Side-chain choices for a nanobody against CPPED1

How can a binder cover exposed hydrophobic side chains while also satisfying the polar backbone beside them? That is the problem at this site on human serine/threonine-protein phosphatase CPPED1, where helices and loops set aromatic, aliphatic and charged groups close together. The binder is a 119-residue nanobody (VHH). All structures and outcomes here are computed, so each verdict rests on a modelled interface and not on an assay.

Target sequence: MSAAEAGGVFHRARGRTLAAFPAEKESEWKGPFYFILGADPQFGLIKAWSTGDCDNGGDEWEQEIRLTEQAVQAINKLNPKPKFFVLCGDLIHAMPGKPWRTEQTEDLKRVLRAVDRAIPLVLVSGNHDIGNTPTAETVEEFCRTWGDDYFSFWVGGVLFLVLNSQFYENPSKCPSLKQAQDQWLDEQLSIARQRHCQHAIVFQHIPLFLESIDEDDDYYFNLSKSTRKKLADKFIHAGVKVVFSGHYHRNAGGTYQNLDMVVSSAIGCQLGRDPHGLRVVVVTAEKIVHRYYSLDELSEKGIEDDLMDLIKKK

Starting nanobody: QVQLQESGGGLVQPGGSLRLSCAASGFNFDLHWMSWVRQAPGEGREWVSTISQKGEYKFYADSVKGRFTIARDNVKNTLYLLMDSLKSDDTAVYYCARLVMGKTARDSWGQGTQVTVSS

Predicted structure:
């Protein structure tokens, strides 16, 4: 255990589950509730992108620190408290083996330690956290640092699945690990169908698609057409209603049959017109309602009344 | 068609000043980070400065920090580089470039404008 983990707030996923939400206490509907989704704090990217050296650059990340501190402060002010805060991948910029990775990691741990102890963290692996082409070693490093790369947990009768989407992008150096996730995922989706959960929700870093299931392959920002369709069909068959992702650094998404793909913009570096922000996700018995807020809006005004009414509705 | 047109270069004495402009058309200028890059004779291209979509982040190479200022006008779709305290080492062709992530980093360039600093 690193010194940064001593007395920490991280409820690390282990054994493909999250101890913060014991299944025996969370299997029955207890909504409405809400959670906060952020993506791509990616300490180092603003500098690396600006200089055109994304592979070895990114030697400054003070701006990402300030933005993530602002996000944490905004979350800590929320009343009632969200059930959890999920970071949907690309926690830091430096990939395995690249300069400043240790320093970026320790600074992000320090910033996240300020999250209210009553709000569990849910951490999703991104391509920068685990490598574009993961190996057993890079997966092991992620798991030592942040907890399991894929796992599930229940909140108020809702099944949440966290996936390592890099296995669907490039499993070439870890095919047995991808196979293990595939087997586990089939089991979880079977559980979702059998238990008639209120909702089933997926978090993964790489979006299935950005606008349409039939869009062209981007070769970076979406999964390949064959892969995304196989996953989407599995999710739909199991009753998954929404997939939340980051990675694109822009808000995006669409609907394929009954499945919503929601791509959330970044806390850190922005690649489009969206402000730095967080997504509020409200779960009711009937539906999942979400809205993207700038950090400034959320800090100054909190959650808008229509969403708050849903959260407080009995 | 993406079009980038640099102007404002010229011959100047050491310590002098110039203002470069880059007129952009054929794309949504305010959606993109923009850069200045320069190329001295016989050398590779060297990054000079970058500005975010709305100008909230500005970055400079160490060699120009404190002397150069990047700016943009999203109404006129124009990128600027204000160059003060020019040195002979600043002699180069200056290009503006659009940053595009996901395919090729900097994929659109203008023809450049020559800056010559001569004693």
């Amino acid at each position: 255990m690193s010194a940064a983990e001593a007395g920490g707030v991280f409820h690390r996923a282990r054994g493909r589950t999250l101890a913060a939400f014991p299944a025996e206490k969370e299997s029955e509907w207890k909504g409405p509730f809400y959670f906060i989704l952020g993506a791509d704090p990616q300490f180092g990217l603003i500098k690396a992108w600006s200089t055109g050296d994304c592979d070895n650059g990114g030697d400054e990340w003070e701006q990402e620190i300030r933005l993530t501190e602002q996000a944490v402060q905004a979350i800590n002010k929320l009343n009632p408290k969200p059930k959890f805060f999920v970071l949907c991948g690309d926690l830091i910029h430096a990939m395995p083996g690249k300069p400043w990775r240790t320093e970026q990691t320790e600074d992000l741990k320090r910033v996240l330690r300020a999250v209210d102890r009553a709000i569990p963290l849910v951490l999703v692996s991104g391509n920068h956290d685990i490598g574009n082409t993961p190996t057993a070693e890079t997966v092991e490093e992620f798991c030592r640092t942040w907890g399991d790369d894929y796992f599930s947990f229940w909140v108020g009768g809702v099944l949440f699945l966290v996936l390592n989407s890099q296995f669907y992008e490039n499993p070439s150096k870890c095919p047995s690990l991808k196979q293990a996730q595939d087997q586990w995922l089939d089991e979880q989706l079977s559980i979702a169908r059998q238990r008639h959960c209120q909702h089933a929700i997926v978090f993964q870093h790489i979006p299935l698609f950005l606008e349409s299931i039939d869009e062209d392959d981007d070769y970076y920002f979406n999964l390949s057409k064959s892969t995304r369709k196989k996953l989407a069909d599995k999710f739909i068959h199991a009753g998954v209603k929404v997939v939340f992702s980051g990675h694109y650094h822009r808000n995006a998404g669409g609907t394929y049959q009954n499945l919503d793909m929601v791509v959330s913009s970044a806390i850190g570096c922005q690649l489009g017109r969206d402000p730095h922000g967080l997504r509020v996700v409200v779960v009711t018995a009937e539906k999942i309602v979400h809205r993207y807020y700038s950090l400034d809006e959320l800090s100054e005004k909190g959650i808008e009344d229509d969403l708050m009414d849903l959260i407080k509705k009995k | 068609q993406v079009q980038l047109q640099e102007s404002g270069g010229g011959l100047v004495q050491p310590g002098g000043s110039l203002r470069l402009s880059c007129a952009a058309s054929g794309f949504n200028f305010d959606l993109h980070w923009m850069s200045w890059v320069r190329q001295a004779p016989g050398e590779g291209r060297e990054w000079v400065s970058t500005i975010s979509q709305k100008g909230e982040y500005k970055f400079y190479a160490d060699s120009v920090k404190g002397r150069f200022t990047i700016a943009r006008d999203n109404v006129k779709n124009t990128l600027y580089l204000l160059m003060d305290s020019l040195k002979s080492d600043d002699t180069a062709v200056y290009y503006c470039a659009r940053l595009v992530m996901g395919k090729t980093a900097r994929d659109s360039w203008g023809q450049g404008t020559q800056v010559t600093v001569s004693s």

Numbering runs sequentially along each chain and follows no antibody scheme. Every mutation is in the binder. Each candidate is made from, and compared with, the reference, meaning the best design so far.

1. Does D30→Q sacrifice binding strength? Prediction: yes, strength is sacrificed. In the reference, D30 in CDR1 forms a salt bridge with R273 on a target loop. Glutamine is polar but neutral, so the missing charge is a plausible cause, although this candidate cannot be placed reliably enough to read its contacts. D30 stays.

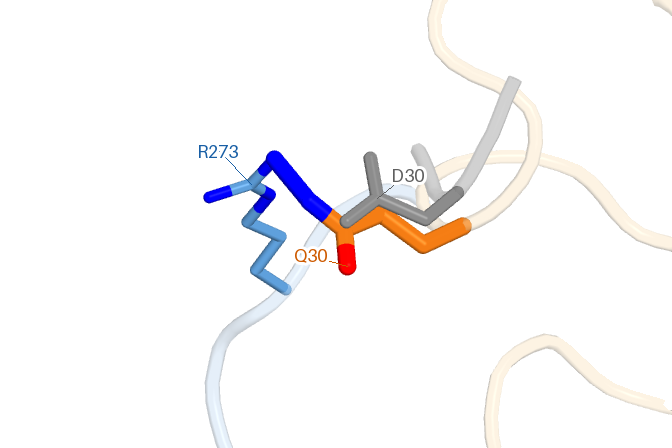
D30→Q is shown beside target R273, with the old side chain in gray, the new one in orange and the target in blue. The close-ups each come from a single predicted structure, whose polar contacts are dashed; some don't hold up in repeat predictions, and the text doesn't count them.

2. Is the Y57→T candidate a stronger binder than the reference? Prediction: no, weaker. Y57 in CDR2 lies against target I46, Q63 and H276 and hydrogen-bonds to that histidine. Threonine keeps a hydroxyl but probably lacks the reach and surface of the ring. The modelled complex is too uncertain to confirm this, and Y57 is retained.

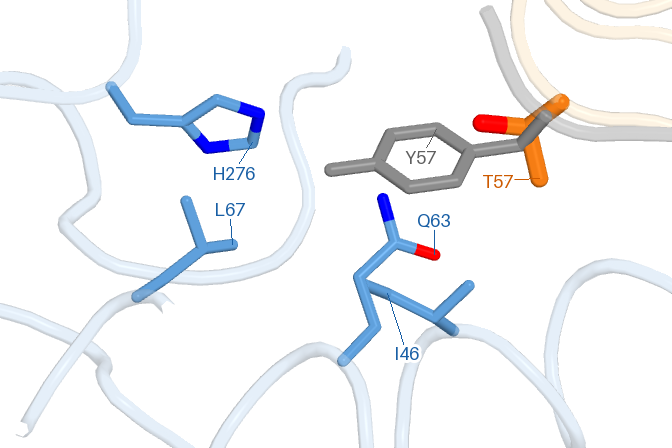
Y57→T is shown with target I46, Q63, L67 and H276.

3. Does M101→W weaken the interaction between binder and target? Prediction: no, the interaction tightens. M101 in CDR3 touches target W49, F221 and L271. Tryptophan keeps these partners and adds target L45 and Y220, suggesting that its broad ring better fills the hydrophobic space between helix and loops. This candidate becomes the reference.

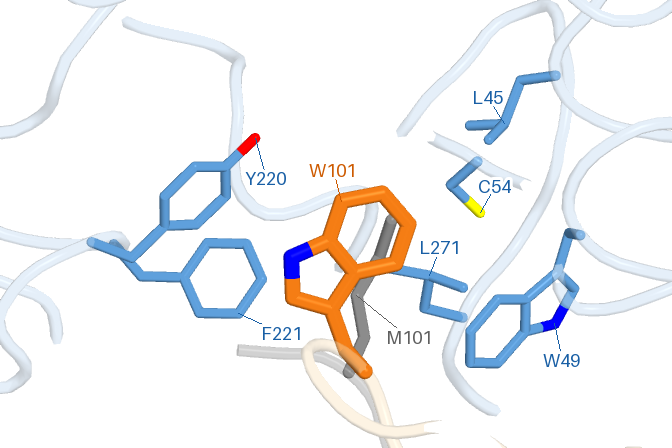
M101→W is shown among target L45, W49, C54, Y220, F221 and L271.

4. Is binding worse or better with F59→S? Prediction: neither; it is about the same. F59 in CDR2 rests on target I46, K47 and S50, whereas serine only grazes target S50. Binder W33 and W101 also lose contact with target S50 and L45, respectively. Meanwhile, binder R106 settles against target T51 and hydrogen-bonds to its backbone, which may offset the losses. The reference keeps F59.

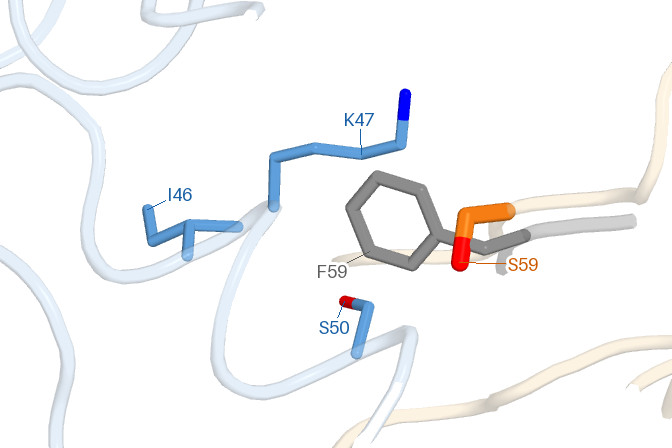
F59→S is shown beside target I46, K47 and S50.

5. How do K54→W and F59→H together affect recognition of the target? Prediction: recognition looks essentially the same. In CDR2, K54 only brushes target R273, and tryptophan finds no lasting partner. H59 gives up target I46 but stays against K47 and S50, adding a hydrogen bond to that serine. Binder A105 now meets target W49, and binder R106 bonds to the backbone of target T51. Gains and losses may cancel, and neither mutation is carried forward.

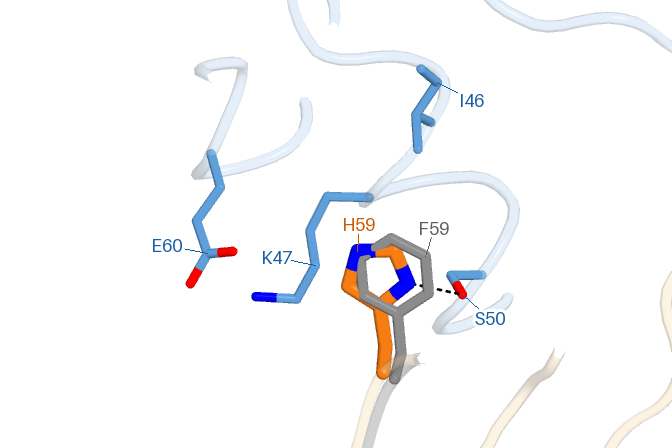
F59→H is shown with target I46, K47, S50 and E60.

6. Does Q53→K sacrifice binding strength? Prediction: yes, a great deal of it. Q53 in CDR2 hydrogen-bonds to the backbone of target Q270 and G272. An amide can both donate and accept hydrogen bonds, while the longer, charged lysine can only donate and may fit this loop poorly. No dependable arrangement emerges for the candidate, so this remains an inference. Q53 stays.

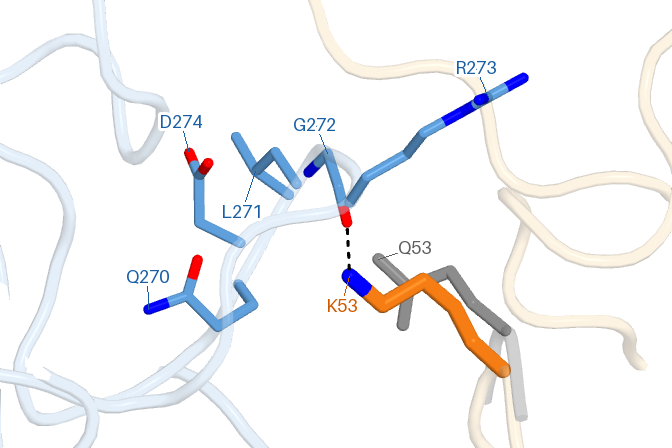
Q53→K is shown beside target residues Q270 to D274.

7. Is the candidate with Q53→L and V100→L a stronger binder than the reference? Prediction: no, weaker. L53 touches target G272, but its side chain cannot make glutamine's hydrogen bonds. Position 100 in CDR3 only skims target W49 with either residue. Binder F59 loses target K47, while binder R106 gains packing and a backbone hydrogen bond at target T51. The missing amide is the likelier cause, though the mutations are not tested separately. Both are dropped.

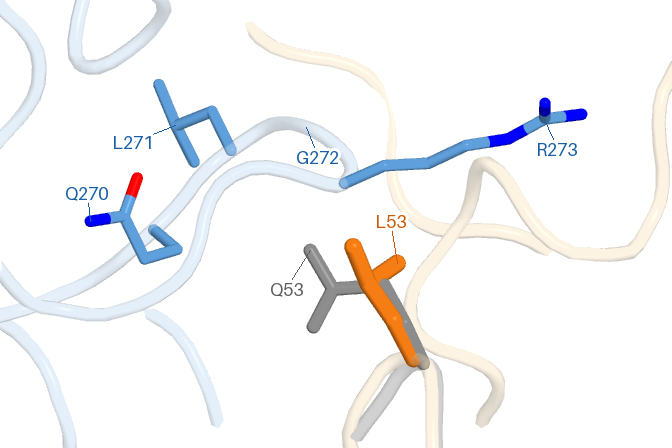
Q53→L is shown with target Q270, L271, G272 and R273.

8. Do F59→Y and R106→N together weaken the interaction? Prediction: no, the interaction tightens. Y59 covers target I46, K47 and S50 just as phenylalanine does, and position 106 in CDR3 has no stable target contact before or after. Binder W33 loses its contact with target C269. These contacts do not explain the gain, and neither mutation can take the credit alone. Both enter the reference.

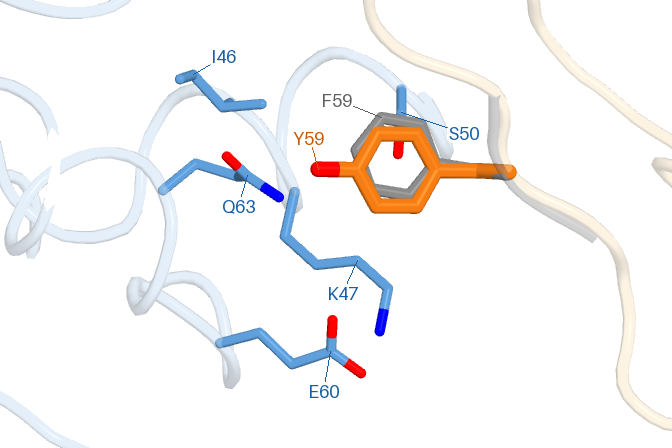
F59→Y is shown with target I46, K47, S50, E60 and Q63.

9. Is binding worse or better with T50→N? Prediction: far worse. Binder T50 in CDR2 sits against target S50, a helix residue that happens to share its number, and hydrogen-bonds to its backbone. Asparagine carries its polar atoms farther out and may not suit this close approach, but the candidate's position on the target is too uncertain to tell. The reference is unchanged.

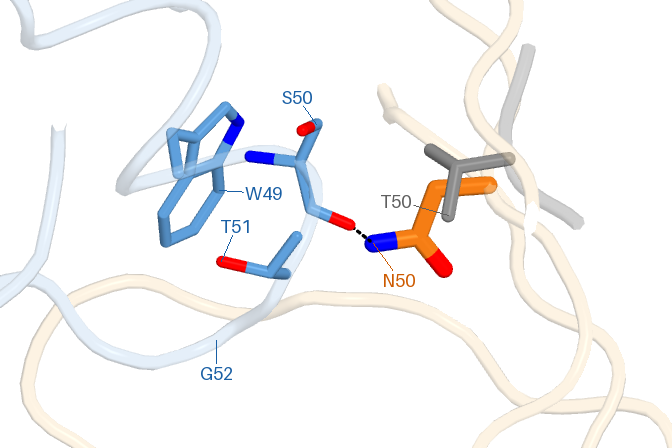
T50→N is shown near target W49, S50, T51 and G52.

10. What does T50→S do to recognition of the target? Prediction: recognition improves slightly. Serine keeps the hydroxyl, along with the packing and backbone hydrogen bond at target S50. Binder W33 gains contact with target I46 but loses its hydrogen bond to the backbone of target Q270 in this model. Removing a methyl group may let the surfaces settle a little differently. The mutation is carried forward.

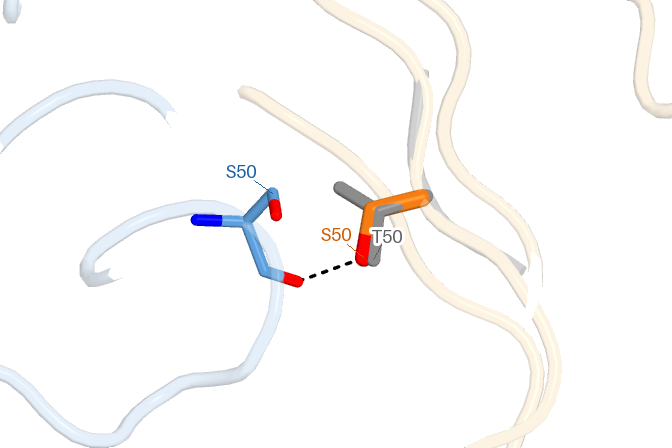
Binder T50→S is shown beside target S50.

11. Does L31→W sacrifice binding strength? Prediction: no, strength improves. Both residues at this CDR1 position lie against target R273, but an indole offers arginine a broad face suited to stacking and cation–π attraction. That may explain why the candidate gains even though binder D30 loses its salt bridge to the same arginine. W31 joins the reference.

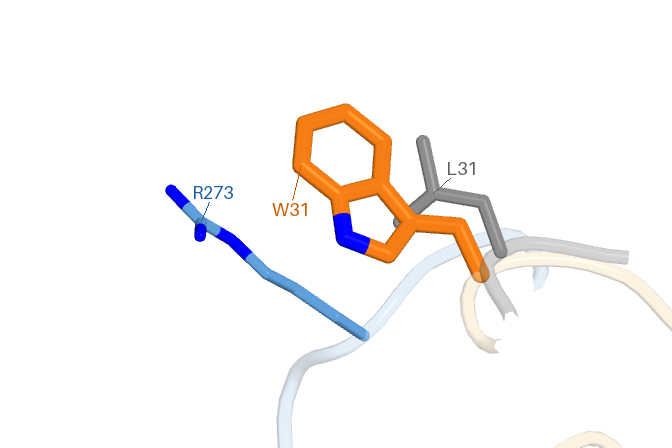
L31→W is shown next to target R273.

12. Is the Y57→H candidate a stronger binder than the reference? Prediction: no, weaker. Y57 now rests on target Q63 and H276. Histidine keeps the Q63 contact and the hydrogen bond to H276, but trades packing against H276 for target I46. Binder W101 also loses target L45 and C54. The hydrogen bond alone seems insufficient without the fit of the larger ring, and Y57 stays.

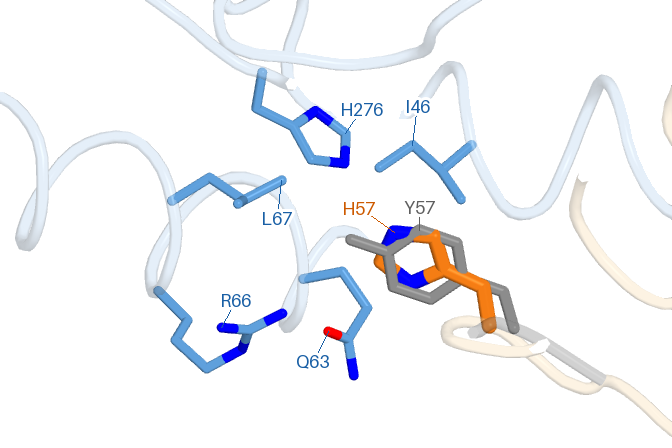
Y57→H is shown with target I46, Q63, R66, L67 and H276.

13. Do W31→Q and L99→Q together weaken the interaction? Prediction: yes, they weaken it. Q31 still touches target R273. In CDR3, Q99 keeps leucine's contact with target W49 and adds a hydrogen bond to its backbone. The salt bridge from binder D30 returns, and binder Q53 and Y57 gain packing against target G272 and I46, respectively. The added contacts do not account for the decline; perhaps amides replace aromatic and aliphatic surface poorly because they are costly to remove from water. Either mutation could be responsible, and neither is kept.

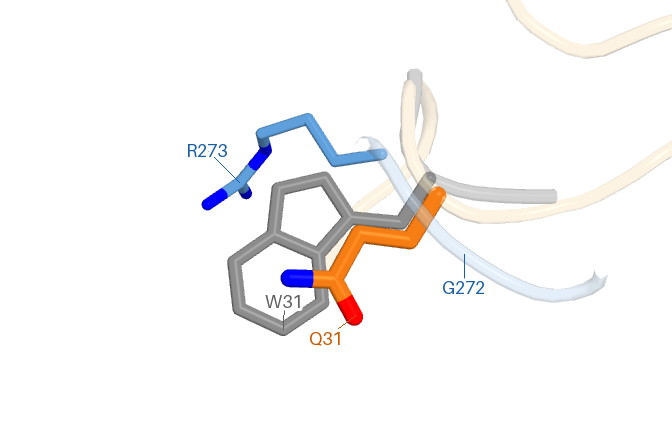
W31→Q is shown beside target G272 and R273.

14. Is binding worse or better with W33→H? Prediction: far worse. In the current reference, W33 in CDR1 spans target I46, W49 and S50 and again hydrogen-bonds to the backbone of target Q270. Histidine keeps target W49 and bonds to target S50, but no longer links helix to loop, which probably matters. Elsewhere, binder W47 loses packing against target S50, and binder K65 approaches the like-charged target K47. New contacts from binder Y57 to target I46 and binder L99 to target S50 do not compensate. W33 is retained.

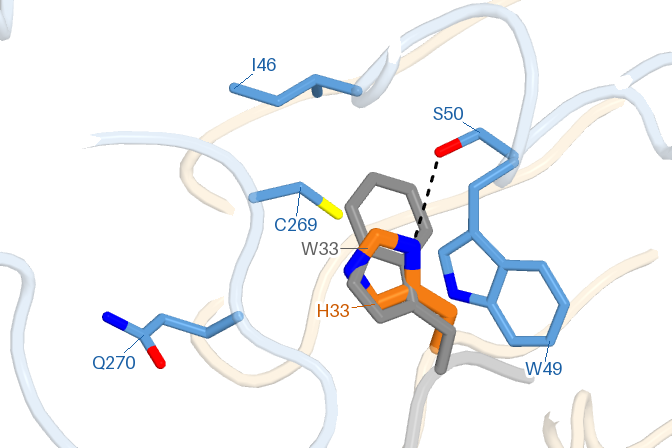
W33→H is shown among target I46, W49, S50, C269 and Q270.

15. How does binder S50→N affect recognition of the target? Prediction: recognition suffers badly. Asparagine keeps the hydrogen bond to the backbone of target S50 but no longer fits snugly against that residue. W47 in the binder framework loses both its packing and its hydrogen bond there. Together with candidate 9, this suggests that the larger amide disturbs a tight junction. The reference keeps serine.

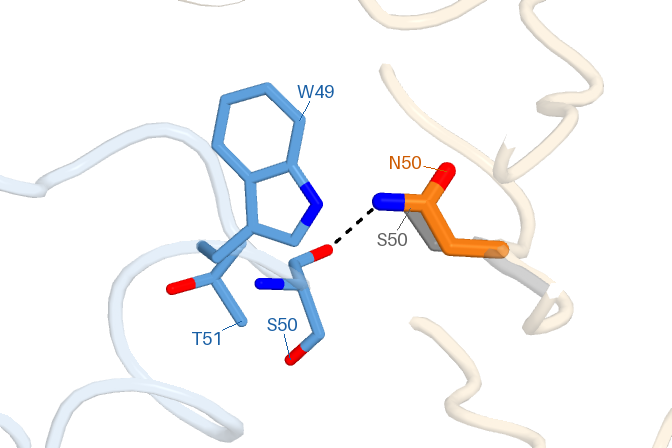
Binder S50→N is shown near target W49, S50 and T51.

The best design in this series is candidate 11, which carries L31→W, T50→S, F59→Y, M101→W and R106→N. It is predicted to bind far better than the start, and its interface is modelled with confidence.

Final nanobody: QVQLQESGGGLVQPGGSLRLSCAASGFNFDWHWMSWVRQAPGEGREWVSSISQKGEYKYYADSVKGRFTIARDNVKNTLYLLMDSLKSDDTAVYYCARLVWGKTANDSWGQGTQVTVSS

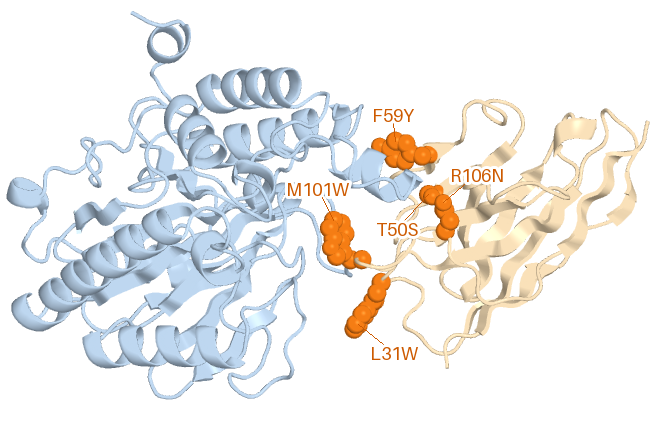
The whole final complex is shown with the target in pale blue, the binder in pale orange and the side chains that differ from the start as orange spheres.

Against this target, the predictions favor large aromatic side chains at several binder positions. W101 covers the patch formed by target L45, W49, C54, Y220, F221 and L271, with binder L99 also against W49. W33 links the target helix to the Q270 loop, W31 lies against target R273, and Y57 combines packing with a hydrogen bond at target H276. Binder position 59 is more tolerant: serine is about as good as phenylalanine, and tyrosine is tested only alongside N106.

Where the binder meets target backbone, the predictions favor polar groups of a particular reach: glutamine at 53 for target Q270 and G272, and a small hydroxyl residue at 50, with framework W47, for target S50. Aspartate is preferred to glutamine at binder position 30 in the starting design, although the final model lacks its salt bridge. The changes to avoid are smaller side chains at 33 and 57, asparagine at 50, lysine and probably leucine at 53, and paired glutamines at 31 and 99. An extra hydrogen bond is no guarantee of stronger predicted binding.